Edits to an antibody Fv against a Selenomonas DUF1659 protein

The target was the DUF1659 domain-containing protein from Selenomonas: MAAKKETQSTKLVLKVVTGTSSSGKAITSSRTFSAVNPAATDDDMLDVGAALGALQAHDVQTISRVDTATLVDAGA

The starting Fv, with VH and VL each numbered sequentially, was: VH: QVQLVESGGGVVRPGRSLRLSCAASGFTLSKYITNWVRQAPGKGLEWVAYISYKGSNKYYRDSVKGRFTISRDDSKNTLYLQMNSLRTEDTAVYYCARRHVFISISSGSNDNRMVWGLGTTVTVSS VL: DIVMTQSPLSLSVTPGEPASISCRSSQSLVDDYEISYLDWYLQKPGHSPQLLIYLASNRASGVPDRFSGSGSGTEYTLKISRVEAEDVGVYYCMQDLEIQPTFGQGTKLEIK

Every structure and outcome described here was predicted by computation, and none was measured.

1. The first candidate combined VH N57H, VH Y59I and VL E98N. VH N57 had lain against target V17 and hydrogen-bonded to target D59, VH Y59 had bonded to target T20 and touched A26, and VL E98 had grazed target Q61. Predicted affinity fell, and the starting design remained the baseline. No reliable pose emerged, but disturbing two hydrogen-bonding side chains in CDR-H2 was a plausible cost.

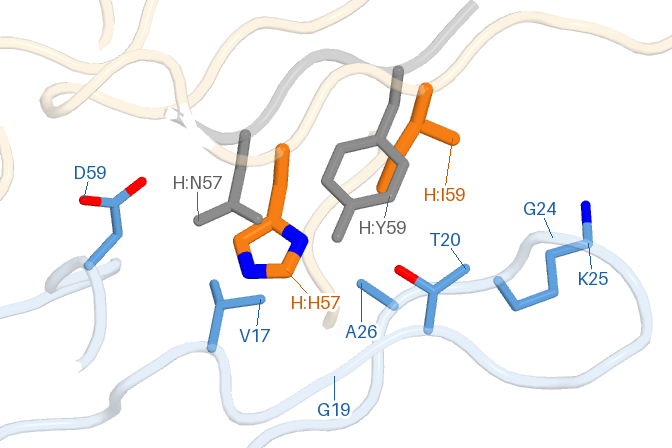
VH Y59I and N57H near target V17, T20, A26 and D59, with old side chains gray, new ones orange and target residues blue. These views use one predicted model apiece and draw its polar contacts as dashes; only those that persist from model to model count as bonds in the text.

2. VH K54L and S104Q replaced a lysine that bonded to the backbone of target Q56 and leaned on D59, and a serine that bonded to target D42. The pair was computed to be unfavorable and was dropped. The new contacts were uncertain. Leucine cannot make the lysine's side-chain hydrogen bond, and glutamine may have been too long for the serine's place.

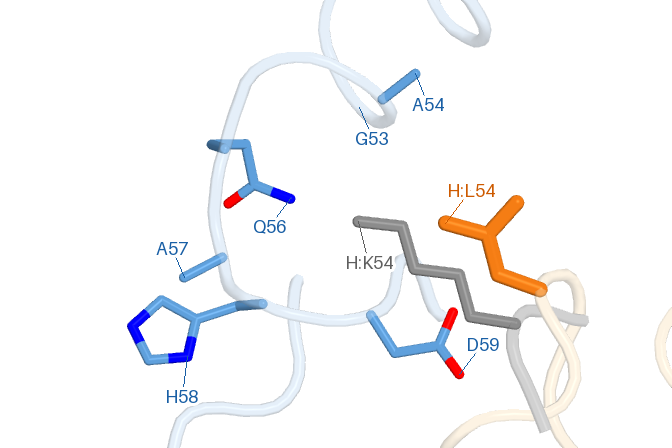
VH K54L beside target G53, Q56 and D59.

3. VH I105W altered a residue without a steady partner, while VL I99N altered one resting on target A26 and Q61. Predicted affinity fell sharply, and neither edit was kept. The complex could not be modelled with confidence, so crowding by tryptophan and loss of nonpolar contact in CDR-L3 both remained possible causes.

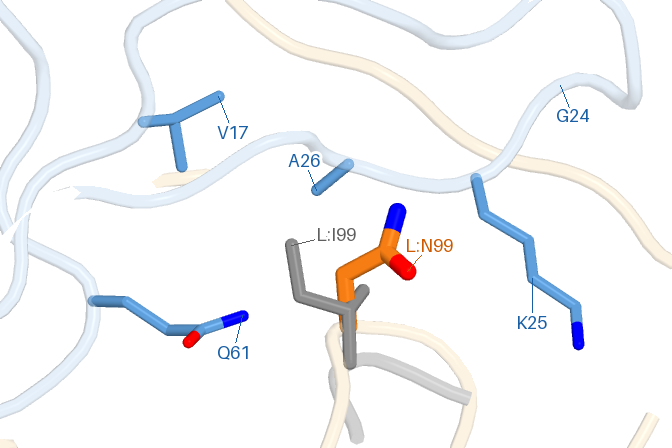
VL I99N near target V17, A26 and Q61.

4. VH F102L was paired with VL Y37H. The phenylalanine had nestled between the target's helix (D42, M45, L46) and strand (I63, R65), whereas the tyrosine only brushed target S64. The candidate was predicted to diminish binding and was set aside. It gave no dependable pose. Leucine may have underfilled the ring's site, although the VL edit could also have contributed.

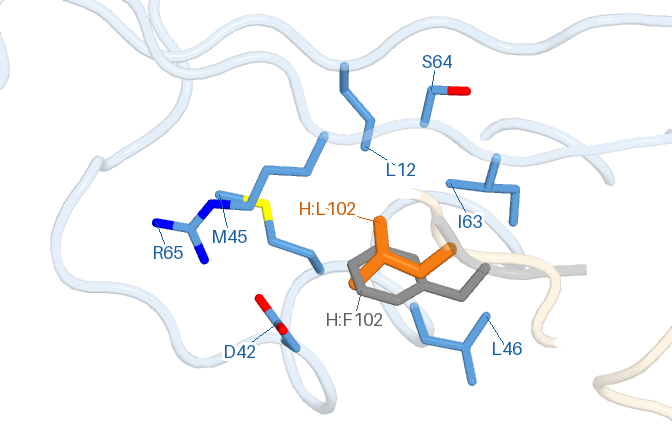
VH F102L among target D42, M45, L46, I63 and R65.

5. VH V101L lengthened a CDR-H3 residue that touched target Q61 and I63 and shared a backbone hydrogen bond with I63. Predicted affinity was essentially unchanged, and the baseline stood. Leucine kept both interactions with I63 but no longer lay against Q61. The position probably tolerated the swap because its hydrogen bond belonged to the main chain.

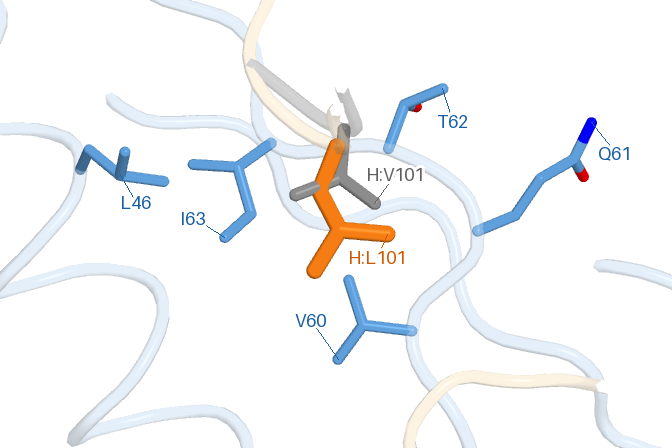
VH V101L beside target Q61, T62 and I63.

6. VH K54R conserved the positive charge of the lysine that met target D59 and the backbone of Q56. The edit was computed to be roughly neutral and was not adopted. Arginine bonded instead to the backbone of target G53 and formed a salt bridge with D59. One set of polar contacts had apparently been traded for another of similar worth.

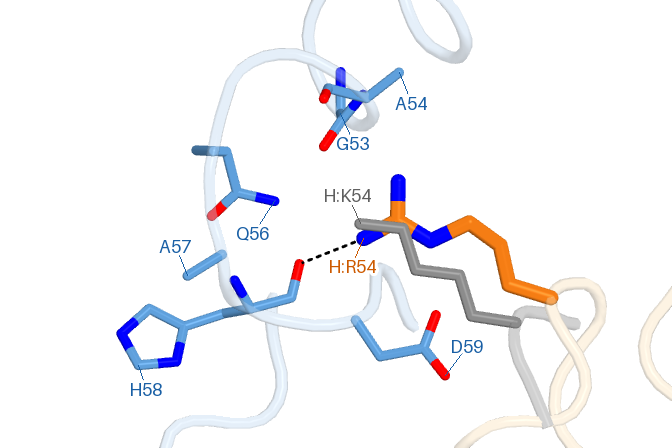
VH K54R near target G53, Q56 and D59.

7. VH K54R was then combined with VH I105T, at the CDR-H3 position where isoleucine had no lasting contact. Predicted affinity rose, and this candidate became the baseline. Arginine reached the backbones of target G53 and Q56. Threonine paired its main chain with target R65, touched V66 and bonded to the backbone of D67. VH S106 also settled against target D67, while VH N57 lost its bonds to target D59. Since K54R alone had been neutral, threonine likely made the difference, perhaps by extending the pairing along the target strand.

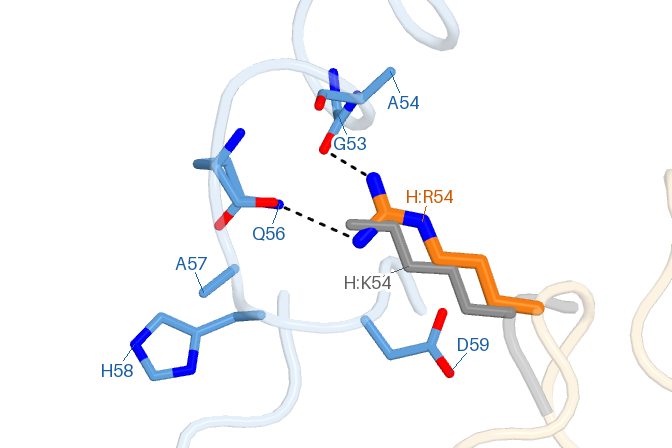
VH K54R with target G53, Q56, A57 and D59.

8. VH R99A, H100S and V101I changed three consecutive CDR-H3 residues. In the baseline, the arginine skimmed target Q61 and T62, the histidine skimmed target L46, and the valine made its backbone bond to target I63. Predicted binding held about level, so the baseline was retained. Alanine and serine found no steady partners, while isoleucine preserved the bond and touched target Q61. The two trimmed side chains seemed to have contributed little here.

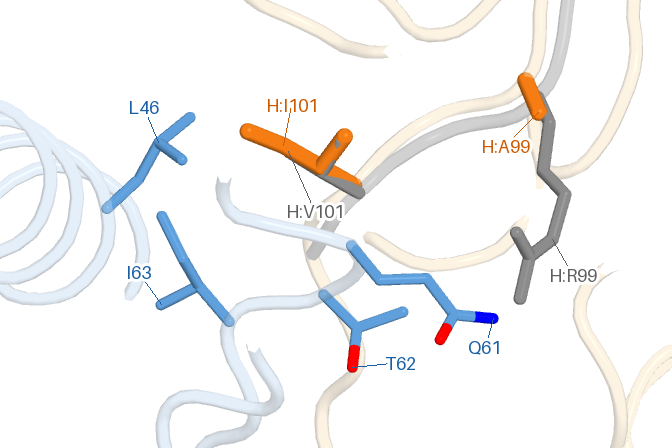
VH V101I and R99A near target L46, Q61, T62 and I63.

9. VH S104P, VL Y37L and VL E98S all replaced residues with only glancing target contacts: the serine with D42 and R65, the tyrosine with S64, and the glutamate with K25 and Q61. The combination was computed to be strongly unfavorable and was discarded. No trustworthy pose resulted, and such faint contacts did not explain the loss. Proline, which restricts the backbone, may have distorted the strand-pairing stretch of CDR-H3.

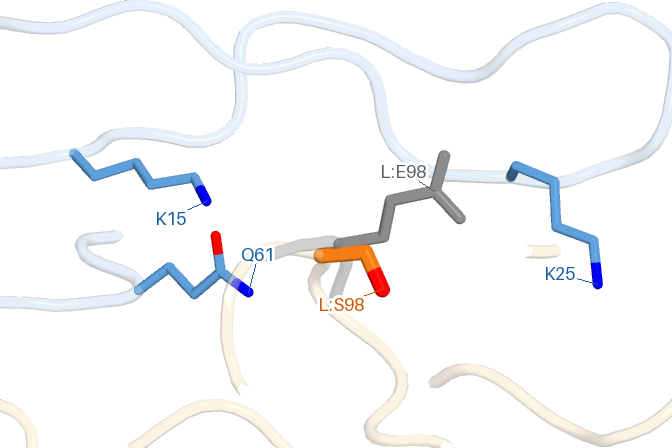
VL E98S near target K15, K25 and Q61.

10. VL Y33F, I35D and I99H came together. The tyrosine had covered target V13 and V66 and bonded to T32, VL I35 had grazed target S64 and V66, and VL I99 had rested on target A26 and Q61. The edits were predicted to diminish binding greatly, and the baseline stayed. With the pose unresolved, the missing hydroxyl could not be separated from the effect of making two nonpolar positions polar or charged.

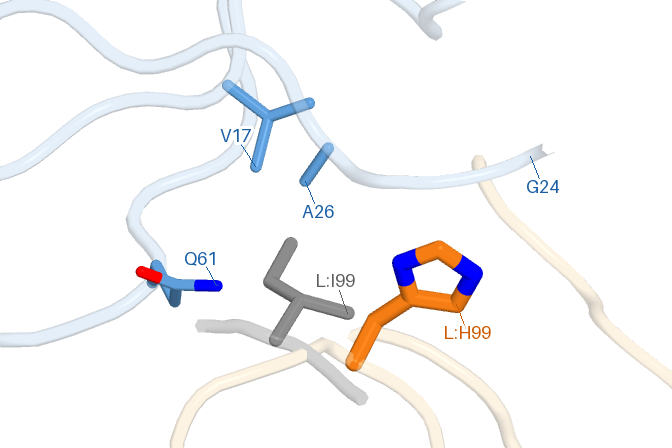
VL I99H beside target V17, A26 and Q61.

11. The next candidate carried VH S52R, R99L and S109Y. VH S52 and S109 had each sat against a target aspartate and hydrogen-bonded to it (D59 and D42, respectively), and VH R99 had lightly met target Q61 and T62. Predicted affinity fell steeply, and the edits were abandoned. The new arrangement was uncertain, but bulky replacements may not have fitted where serines did, even with arginine's complementary charge.

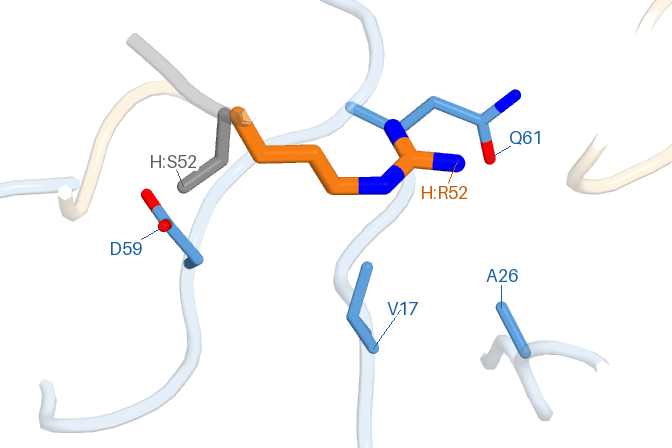
VH S52R, overlaid on the baseline pose, near target V17, A26, D59 and Q61.

12. VH I103K placed a charge where isoleucine had lain across target T62 and S64 while bonding backbone to backbone with I63 and R65. The edit was computed to be unfavorable, so isoleucine stayed. Lysine retained both bonds and the T62 contact but lost S64. Backbone pairing alone appeared insufficient, and a branched nonpolar side chain probably covered the strand better than a flexible, charged one.

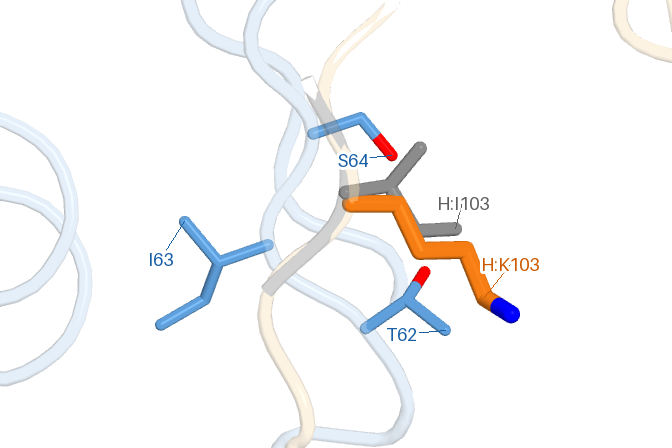
VH I103K over target T62, I63 and S64.

13. VH N57Y enlarged a CDR-H2 residue that by now touched only target V17. It was predicted to boost binding and entered the baseline. Tyrosine spread over target V17, T18, G19 and D59 and bonded to the backbone of T18. VH Y50 gained a bond to target Q61, and VH Y53 and R54 gained backbone bonds to target D59, although the arginine released target G53 and Q56. The broad ring and its hydroxyl likely reached surface that asparagine could not. The smaller histidine of candidate 1, tested alongside other edits, offered no clean comparison.

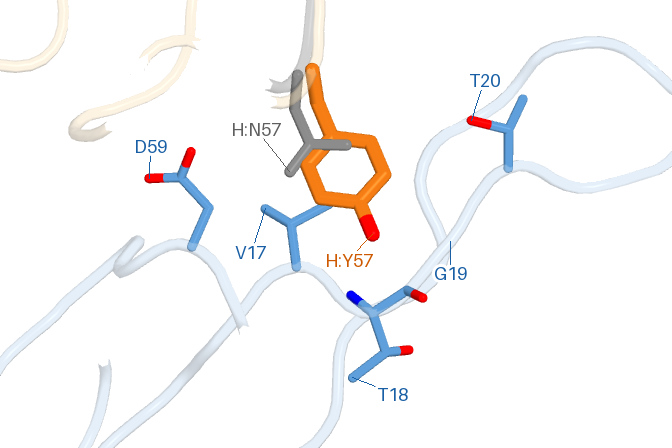
VH N57Y alongside target V17, T18, G19 and D59.

14. VH Y53I, S56T and V101L were applied jointly. The tyrosine had touched target V60 and made a backbone bond to D59, the serine had contacted target D59 with two hydrogen bonds, and the valine had met target V60, Q61 and I63. Predicted affinity rose, and all three edits were carried forward. Isoleucine lay on target D59 and V60, threonine kept both bonds, and leucine held target I63 as in candidate 5. VH R54 now bonded to the backbones of target G53, Q56 and A57. Because V101L had been neutral earlier, a better-seated CDR-H2 was the likelier cause, though no single edit could be credited.

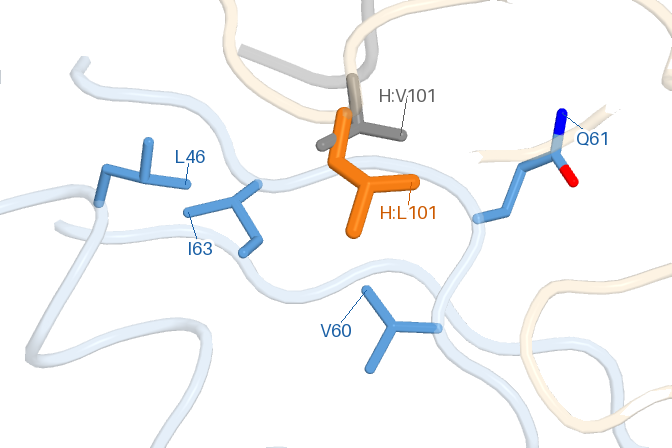
VH V101L near target L46, V60, Q61 and I63.

15. VL Q100E added a negative charge where glutamine had only brushed target G24, K25 and A26. Predicted affinity scarcely moved, and the baseline was kept. Glutamate formed a salt bridge with target K25, while VH H100 lost contact with target L46 and VH S107 lost its bond to target D42. Those losses, or the cost of stripping water from the charges, may have offset the bridge.

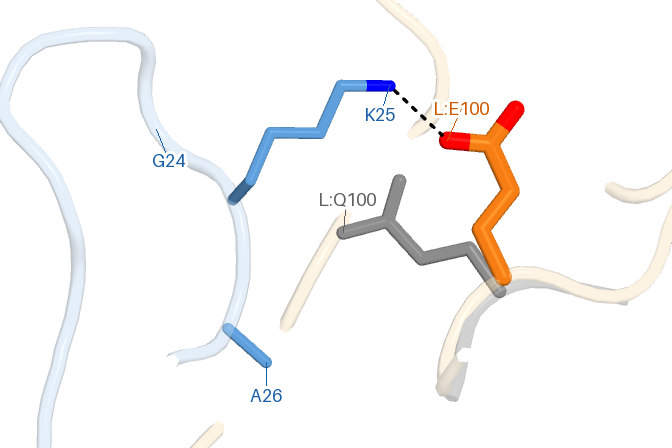
VL Q100E beside target G24, K25 and A26.

Candidate 14 was the best overall, carrying VH Y53I, K54R, S56T, N57Y, V101L and I105T with VL unchanged. It was computed to be far more favorable than the start, and its interface was modelled with moderate confidence.

Its sequence was: VH: QVQLVESGGGVVRPGRSLRLSCAASGFTLSKYITNWVRQAPGKGLEWVAYISIRGTYKYYRDSVKGRFTISRDDSKNTLYLQMNSLRTEDTAVYYCARRHLFISTSSGSNDNRMVWGLGTTVTVSS VL: DIVMTQSPLSLSVTPGEPASISCRSSQSLVDDYEISYLDWYLQKPGHSPQLLIYLASNRASGVPDRFSGSGSGTEYTLKISRVEAEDVGVYYCMQDLEIQPTFGQGTKLEIK

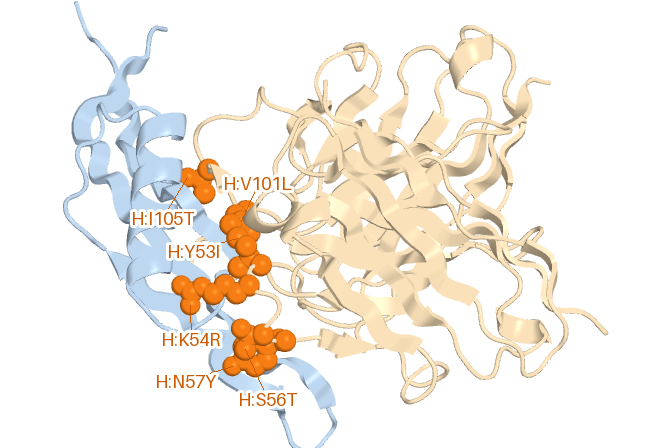
The whole final complex, with the target pale blue, the Fv pale orange and side chains that differ from the start as orange spheres.

The predictions favored a CDR-H3 whose backbone paired with the target strand at I63 and R65. Its preferred side chains were aliphatic at VH 101, phenylalanine at VH 102 between helix and strand, isoleucine at VH 103 and threonine at VH 105. They also favored a CDR-H2 gathered around target D59, with small hydroxyl residues at VH 52 and 56, a nonpolar contact at VH 53, a long hydrogen-bond donor at VH 54 and tyrosines at VH 57 and 59. VL Y33 and I99 supplied further aromatic and nonpolar contact.

The clearest thing to avoid was lysine at VH 103. Evidence from combined edits also argued, less firmly, against proline at VH 104, bulk at VH 52, 105 or 109, a smaller residue at VH 102 and polar residues at VL 99. Adding a salt bridge to target D59 or K25 did not by itself raise predicted affinity.